# Substitutions in a minibinder against a Burkholderiales 2Fe-2S protein

The binder covered a surface formed by two loop segments and a short adjoining stretch of helix. This surface belonged to the target, a 2Fe-2S iron-sulfur cluster binding domain-containing protein from Burkholderiales.

Target sequence: MPTFRIRVDGQVTEGEADSETSLFAALSRAGIAWPVSCRNGTCRTCIARLLQGRVRYDIAWPGLSAEEKEEGYCLPCIARPLADVVITRG

Starting minibinder, 94 residues: GLYDLYVFDPYNKKWVVSKPNMTEKKLYRFLKDLFTDAVEQKFKKDPKKAKKIKKKLEKLFKKAKKNPKAYSEVFKFIKEQFKDEPDHDAKIVN

The target loop from S37 to T45 lay mainly against the binder's two strands, while the target segment from I59 to K69 met the binder's first and third helices and its C-terminal loop. All structures and effects on binding were computed, so they are plausible estimates from a model rather than measurements. Each variant was made from the best design so far, and substitutions always refer to the binder.

## V7N and N12K

V7, in the first strand, rested against target T42 and C43, while N12, in the following loop, hydrogen-bonded to target S37. With V7N and N12K, predicted binding deteriorated sharply relative to the starting design. The binder could not be placed reliably, and either lost nonpolar packing or lost hydrogen bonding may have been responsible.

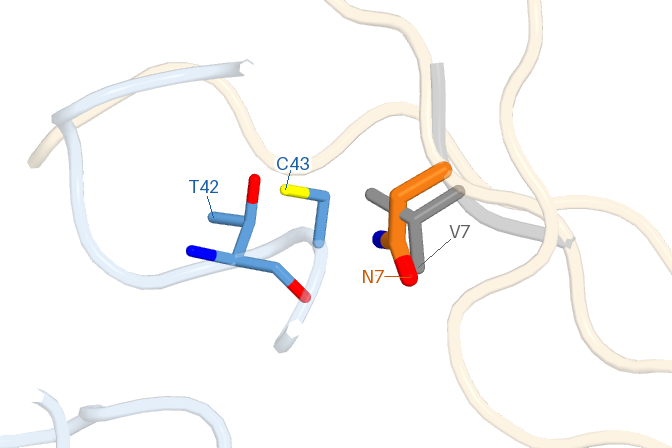
V7N beside target T42 and C43, with the old side chain in gray, the new one in orange and target residues in blue. These views use one predicted model apiece and draw its polar contacts as dashes; the text follows the consensus of the predictions, so the two can differ.

## D9N and Q41V

D9, in the first strand, hydrogen-bonded to target S37 and the backbone of target C38, and Q41, in the first helix, touched target A60. Together, D9N and Q41V greatly reduced predicted affinity, leaving no dependable model of the complex. Asparagine keeps the shape of aspartate without its charge, which may have mattered, although Q41V could also have contributed.

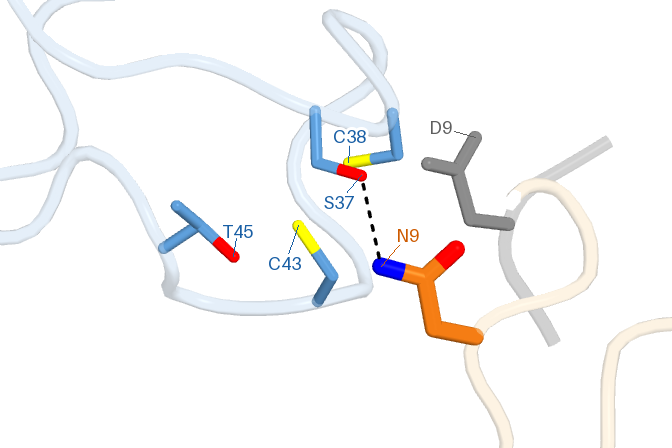
D9N with target S37, C38, C43 and T45.

## F30Y

F30, in the first helix, lay against target R44 and S65. In essence, F30Y pushed predicted binding downward. The tyrosine still touched target S65 and hydrogen-bonded to target R44, and binder K19 gained a salt bridge with target E68. However, binder S18 lost its hydrogen bond to the backbone of target C43, suggesting that accommodating the hydroxyl disturbed the second strand.

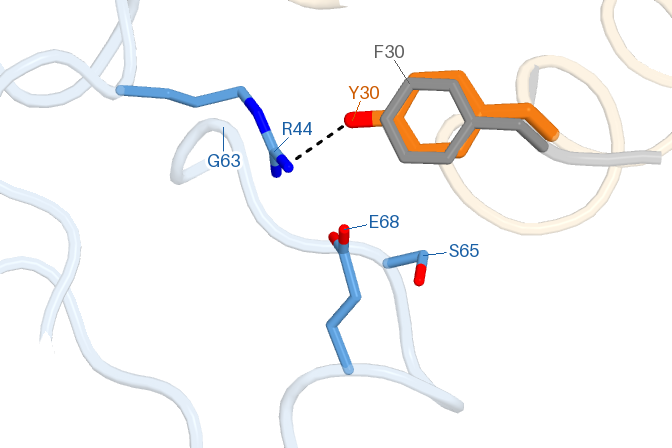
F30Y with target R44, G63, S65 and E68.

## H88S

H88, in the C-terminal loop, contacted target T42 and W61. The expected effect of H88S was much weaker binding. No trustworthy arrangement emerged, but serine was probably too small to replace the histidine ring against the tryptophan.

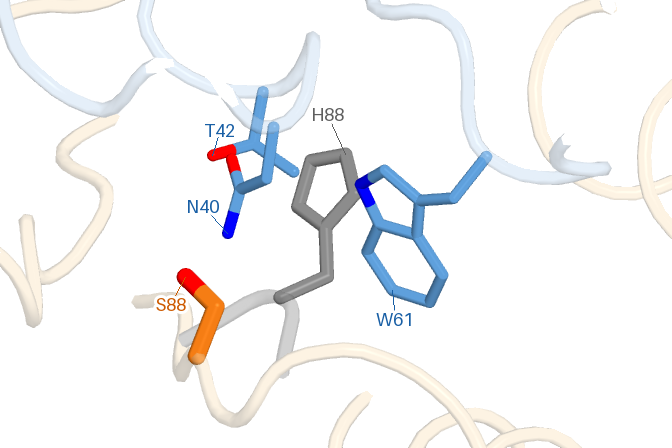
H88S with target N40, T42 and W61.

## R29K and Q41Y

In the first helix, R29 formed a salt bridge with target E67, and Q41 met target A60. Adding R29K and Q41Y was predicted to make binding far weaker. The binder's position became uncertain, so the shorter reach of lysine and the bulk of tyrosine both remained possible causes.

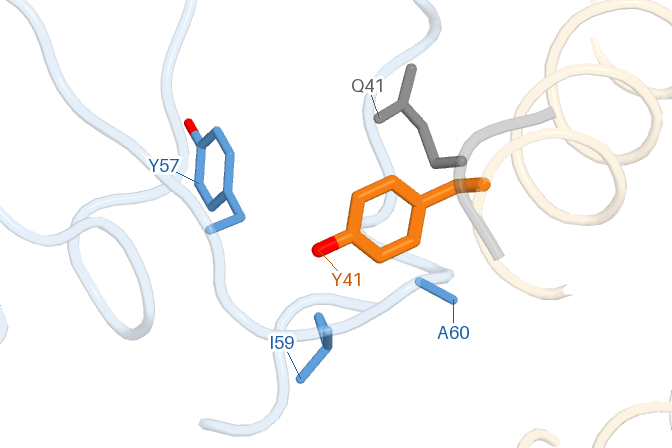
Q41Y with target Y57, I59 and A60.

## D9A

D9A removed the first-strand carboxylate that hydrogen-bonded to target S37 and C38. Modelled binding fell far below that of the starting design, and no reliable complex was obtained. Because this substitution stood alone, it suggested that the aspartate was an important polar anchor on this target loop.

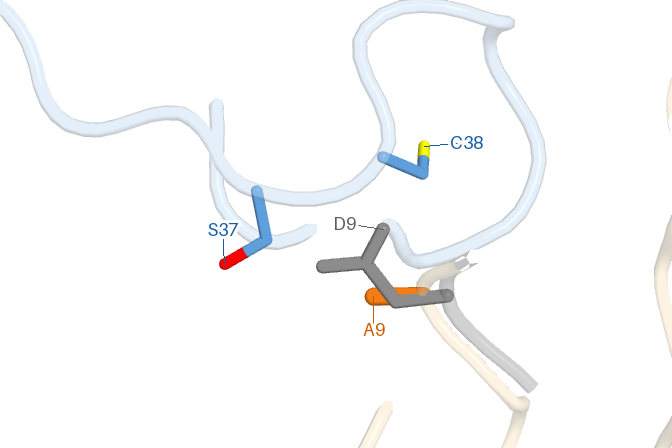
D9A with target S37 and C38.

## A38V

A38, in the first helix, set its methyl group against target W61. The A38V substitution severely reduced predicted affinity. The new contacts could not be established, but a branched side chain plausibly crowded the space occupied by the tryptophan.

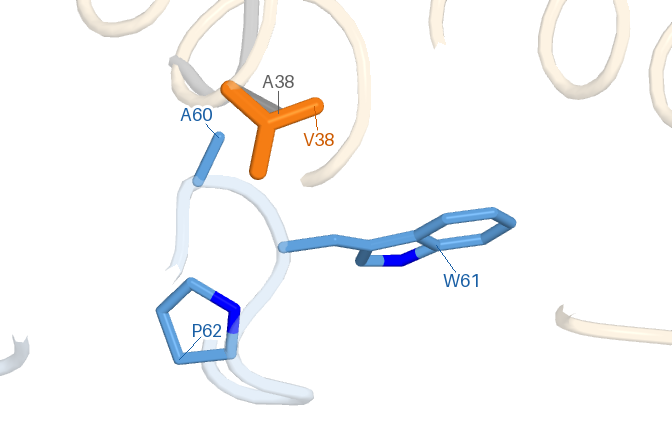
A38V with target A60, W61 and P62.

## P86N

P86, in the C-terminal loop, sat against target N40 and I59. Overall, P86N moved computed binding downward. The asparagine only grazed target N40, I59 and W61, although binder S18 gained packing against target C43. Proline probably supplied both a nonpolar surface and rigidity in the loop.

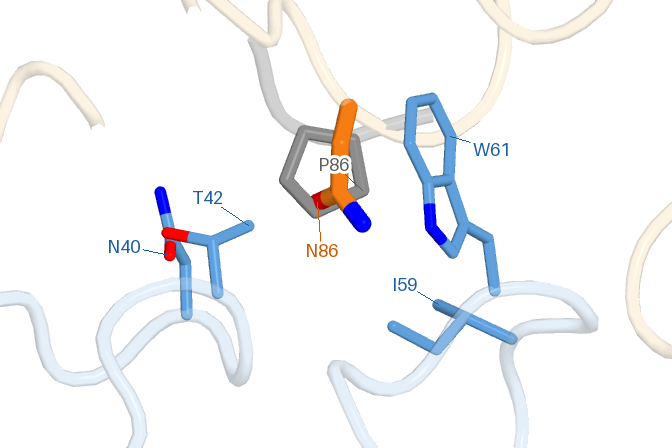
P86N with target N40, T42, I59 and W61.

## E24K and L34M

In the first helix, E24 had no persistent target contact, whereas L34 nestled against target W61, G63, L64 and S65. The expected effect of E24K and L34M was much stronger binding, and this variant became the best design so far.

K24 likewise found no lasting partner and M34 touched the same residues as leucine, so the contacts did not explain the gain. Flexible methionine may have fitted the loop more closely, or the charge reversal may have acted indirectly. Both substitutions were carried forward.

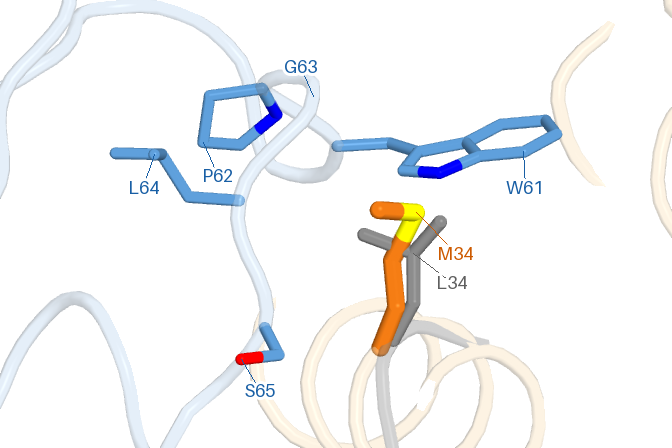
L34M with target W61, P62, G63, L64 and S65.

## H88S in the E24K and L34M background

H88S again removed the loop histidine that touched target T42 and W61. Adding it was predicted to make binding weaker than in the best design so far, though the loss was less severe than before. The serine touched and hydrogen-bonded to target T42 but did not reach target W61, so the new bond apparently did not compensate for the missing ring.

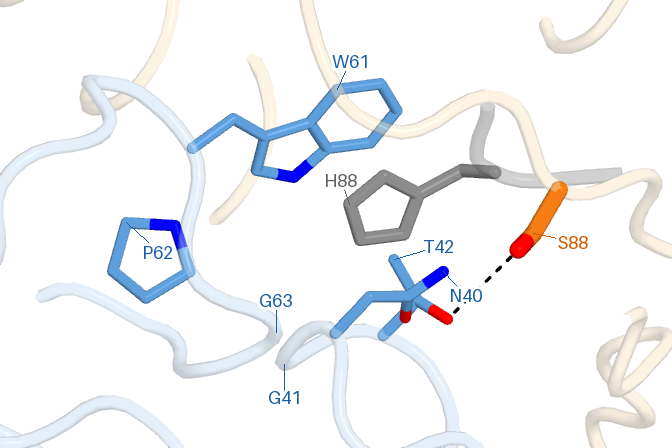
H88S with target N40, T42, W61 and their neighbours.

## A38Y and H88G

A38, in the first helix, and H88, in the loop, both bordered target W61, and H88 also touched target T42. With A38Y and H88G, predicted binding deteriorated greatly, and the binder had no well-defined placement. Crowding by tyrosine and loss of the histidine ring would each fit the earlier variants, but their shares could not be separated.

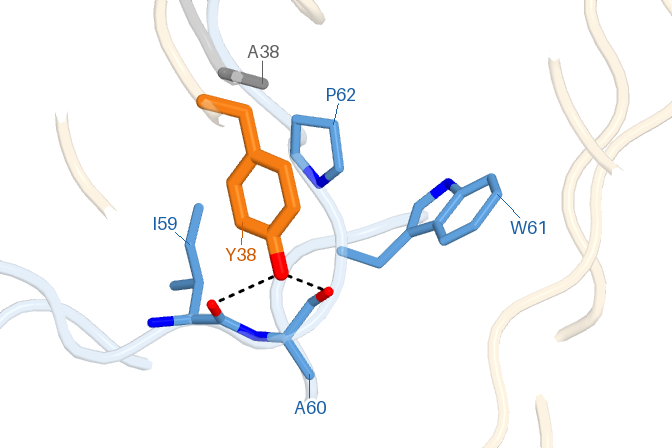
A38Y with target I59, A60, W61 and P62.

## K19I

K19, in the second strand, held its positive charge near that of target R44. The K19I substitution reduced predicted affinity. Isoleucine removed the like-charge pairing and lay against target R44, but binder S18 lost its backbone hydrogen bond to that arginine. This loss may have outweighed any relief from repulsion.

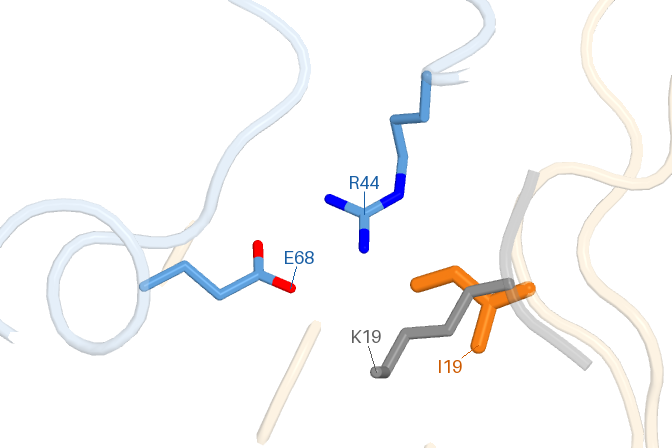
K19I with target R44 and E68.

## I78M

I78, in the third helix, touched target W61. On balance, I78M pushed predicted binding upward, and it joined E24K and L34M in the best design so far. Methionine kept the contact, and binder F75 now reached target W61 too. An unbranched side chain may have let the surrounding residues close more fully around the indole ring.

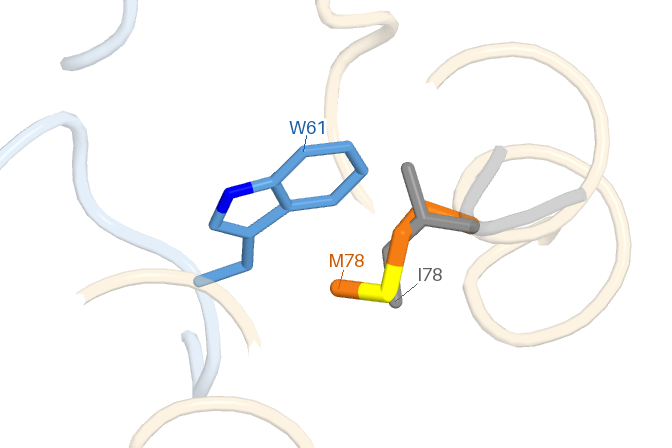
I78M with target W61.

## A38S and E85R

A38, in the first helix, touched target W61. E85, in the C-terminal loop, lay against target I59 and A60 and hydrogen-bonded to the target backbone at A60 and W61. The expected effect of A38S and E85R was much weaker binding.

The serine still touched target W61 and bonded to the backbone of target A60. The arginine touched target I59 and bonded to the target backbone at N40 and W61. However, binder F75 and P86 lost their target contacts, suggesting that the rearranged hydrogen bonds came at the expense of packing. Neither substitution could be singled out.

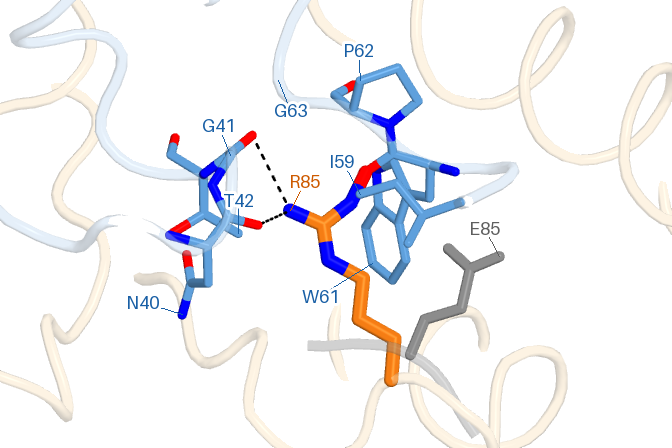
E85R with target N40, I59, W61 and their neighbours.

## D9H

In the best design so far, first-strand D9 touched target S37 and C38 and hydrogen-bonded to the serine. With D9H, modelled binding deteriorated steeply. Histidine kept these contacts and bonded to the backbone of target C38, but binder Y11 left target C38 and R39, and binder N12 lost its bond to target S37. The larger ring may have displaced the adjacent binder loop, and every replacement tried for D9 also removed its negative charge.

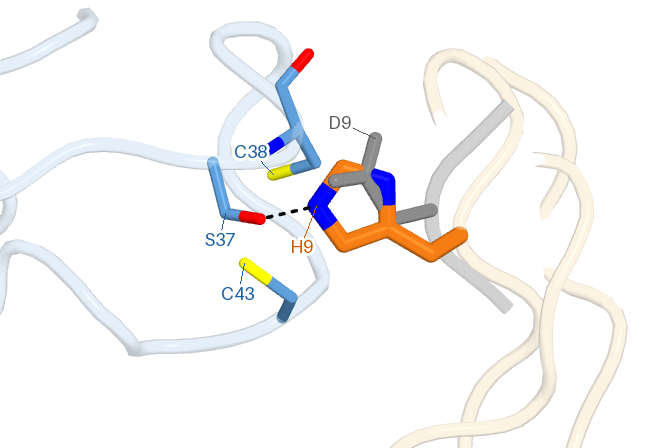
D9H with target S37, C38 and C43.

## P68I and H88P

Binder P68, in the third helix, made no lasting target contact, while loop residue H88 touched target T42 and W61 and now also hydrogen-bonded to the latter's backbone. Adding P68I and H88P was predicted to make binding weaker.

I68 found no steady partner, and P88 touched only target T42. Binder D87 reached target W61, but binder F75 lost it, and binder P86 left target I59. Losing the histidine was a plausible cause, although an indirect effect of P68I could not be excluded.

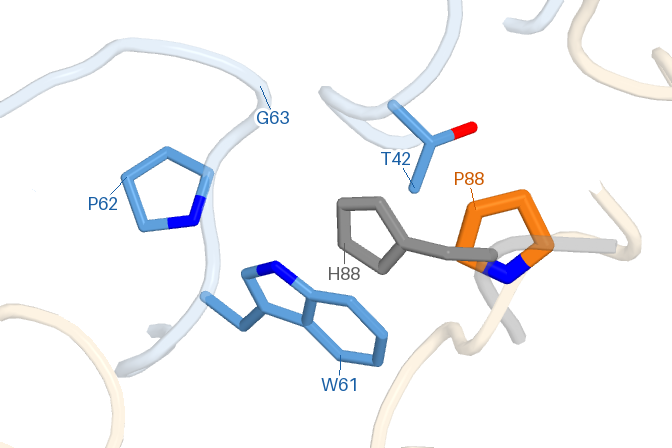
H88P with target T42, W61, P62 and G63.

## The design carrying E24K, L34M and I78M

The best design overall combined E24K, L34M and I78M. Its interface was modelled with confidence, and its predicted binding was far better than that of the starting design.

Final sequence: GLYDLYVFDPYNKKWVVSKPNMTKKKLYRFLKDMFTDAVEQKFKKDPKKAKKIKKKLEKLFKKAKKNPKAYSEVFKFMKEQFKDEPDHDAKIVN

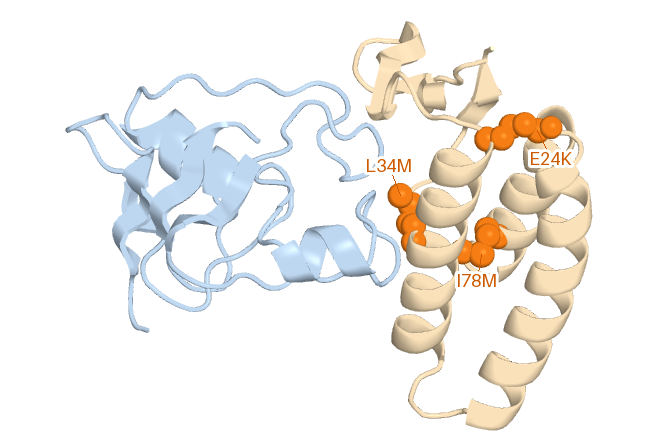
The whole final complex, with the target in pale blue, the binder in pale orange and the side chains changed by E24K, L34M and I78M as orange spheres.

The predictions favored a binder that enclosed target W61 with M34, F35, A38, F75, M78, F82 and H88. Within this pocket they preferred a small alanine at position 38, a flexible methionine at 78 and a histidine ring at 88. Methionine at 34 was favored together with lysine at 24, but was never assessed alone. Around the pocket, the preferred binder residues were aspartate at 9, facing target S37 and C38, lysine at 19, phenylalanine at 30 and proline at 86. Support for keeping binder V7, N12, R29, Q41 and E85 came only from paired substitutions.

The predictions argued against enlarging binder A38, removing the carboxylate of D9 or replacing the ring of H88. They also disfavored adding a hydrogen bond or removing an apparent charge clash where existing packing or backbone hydrogen bonds were lost in exchange.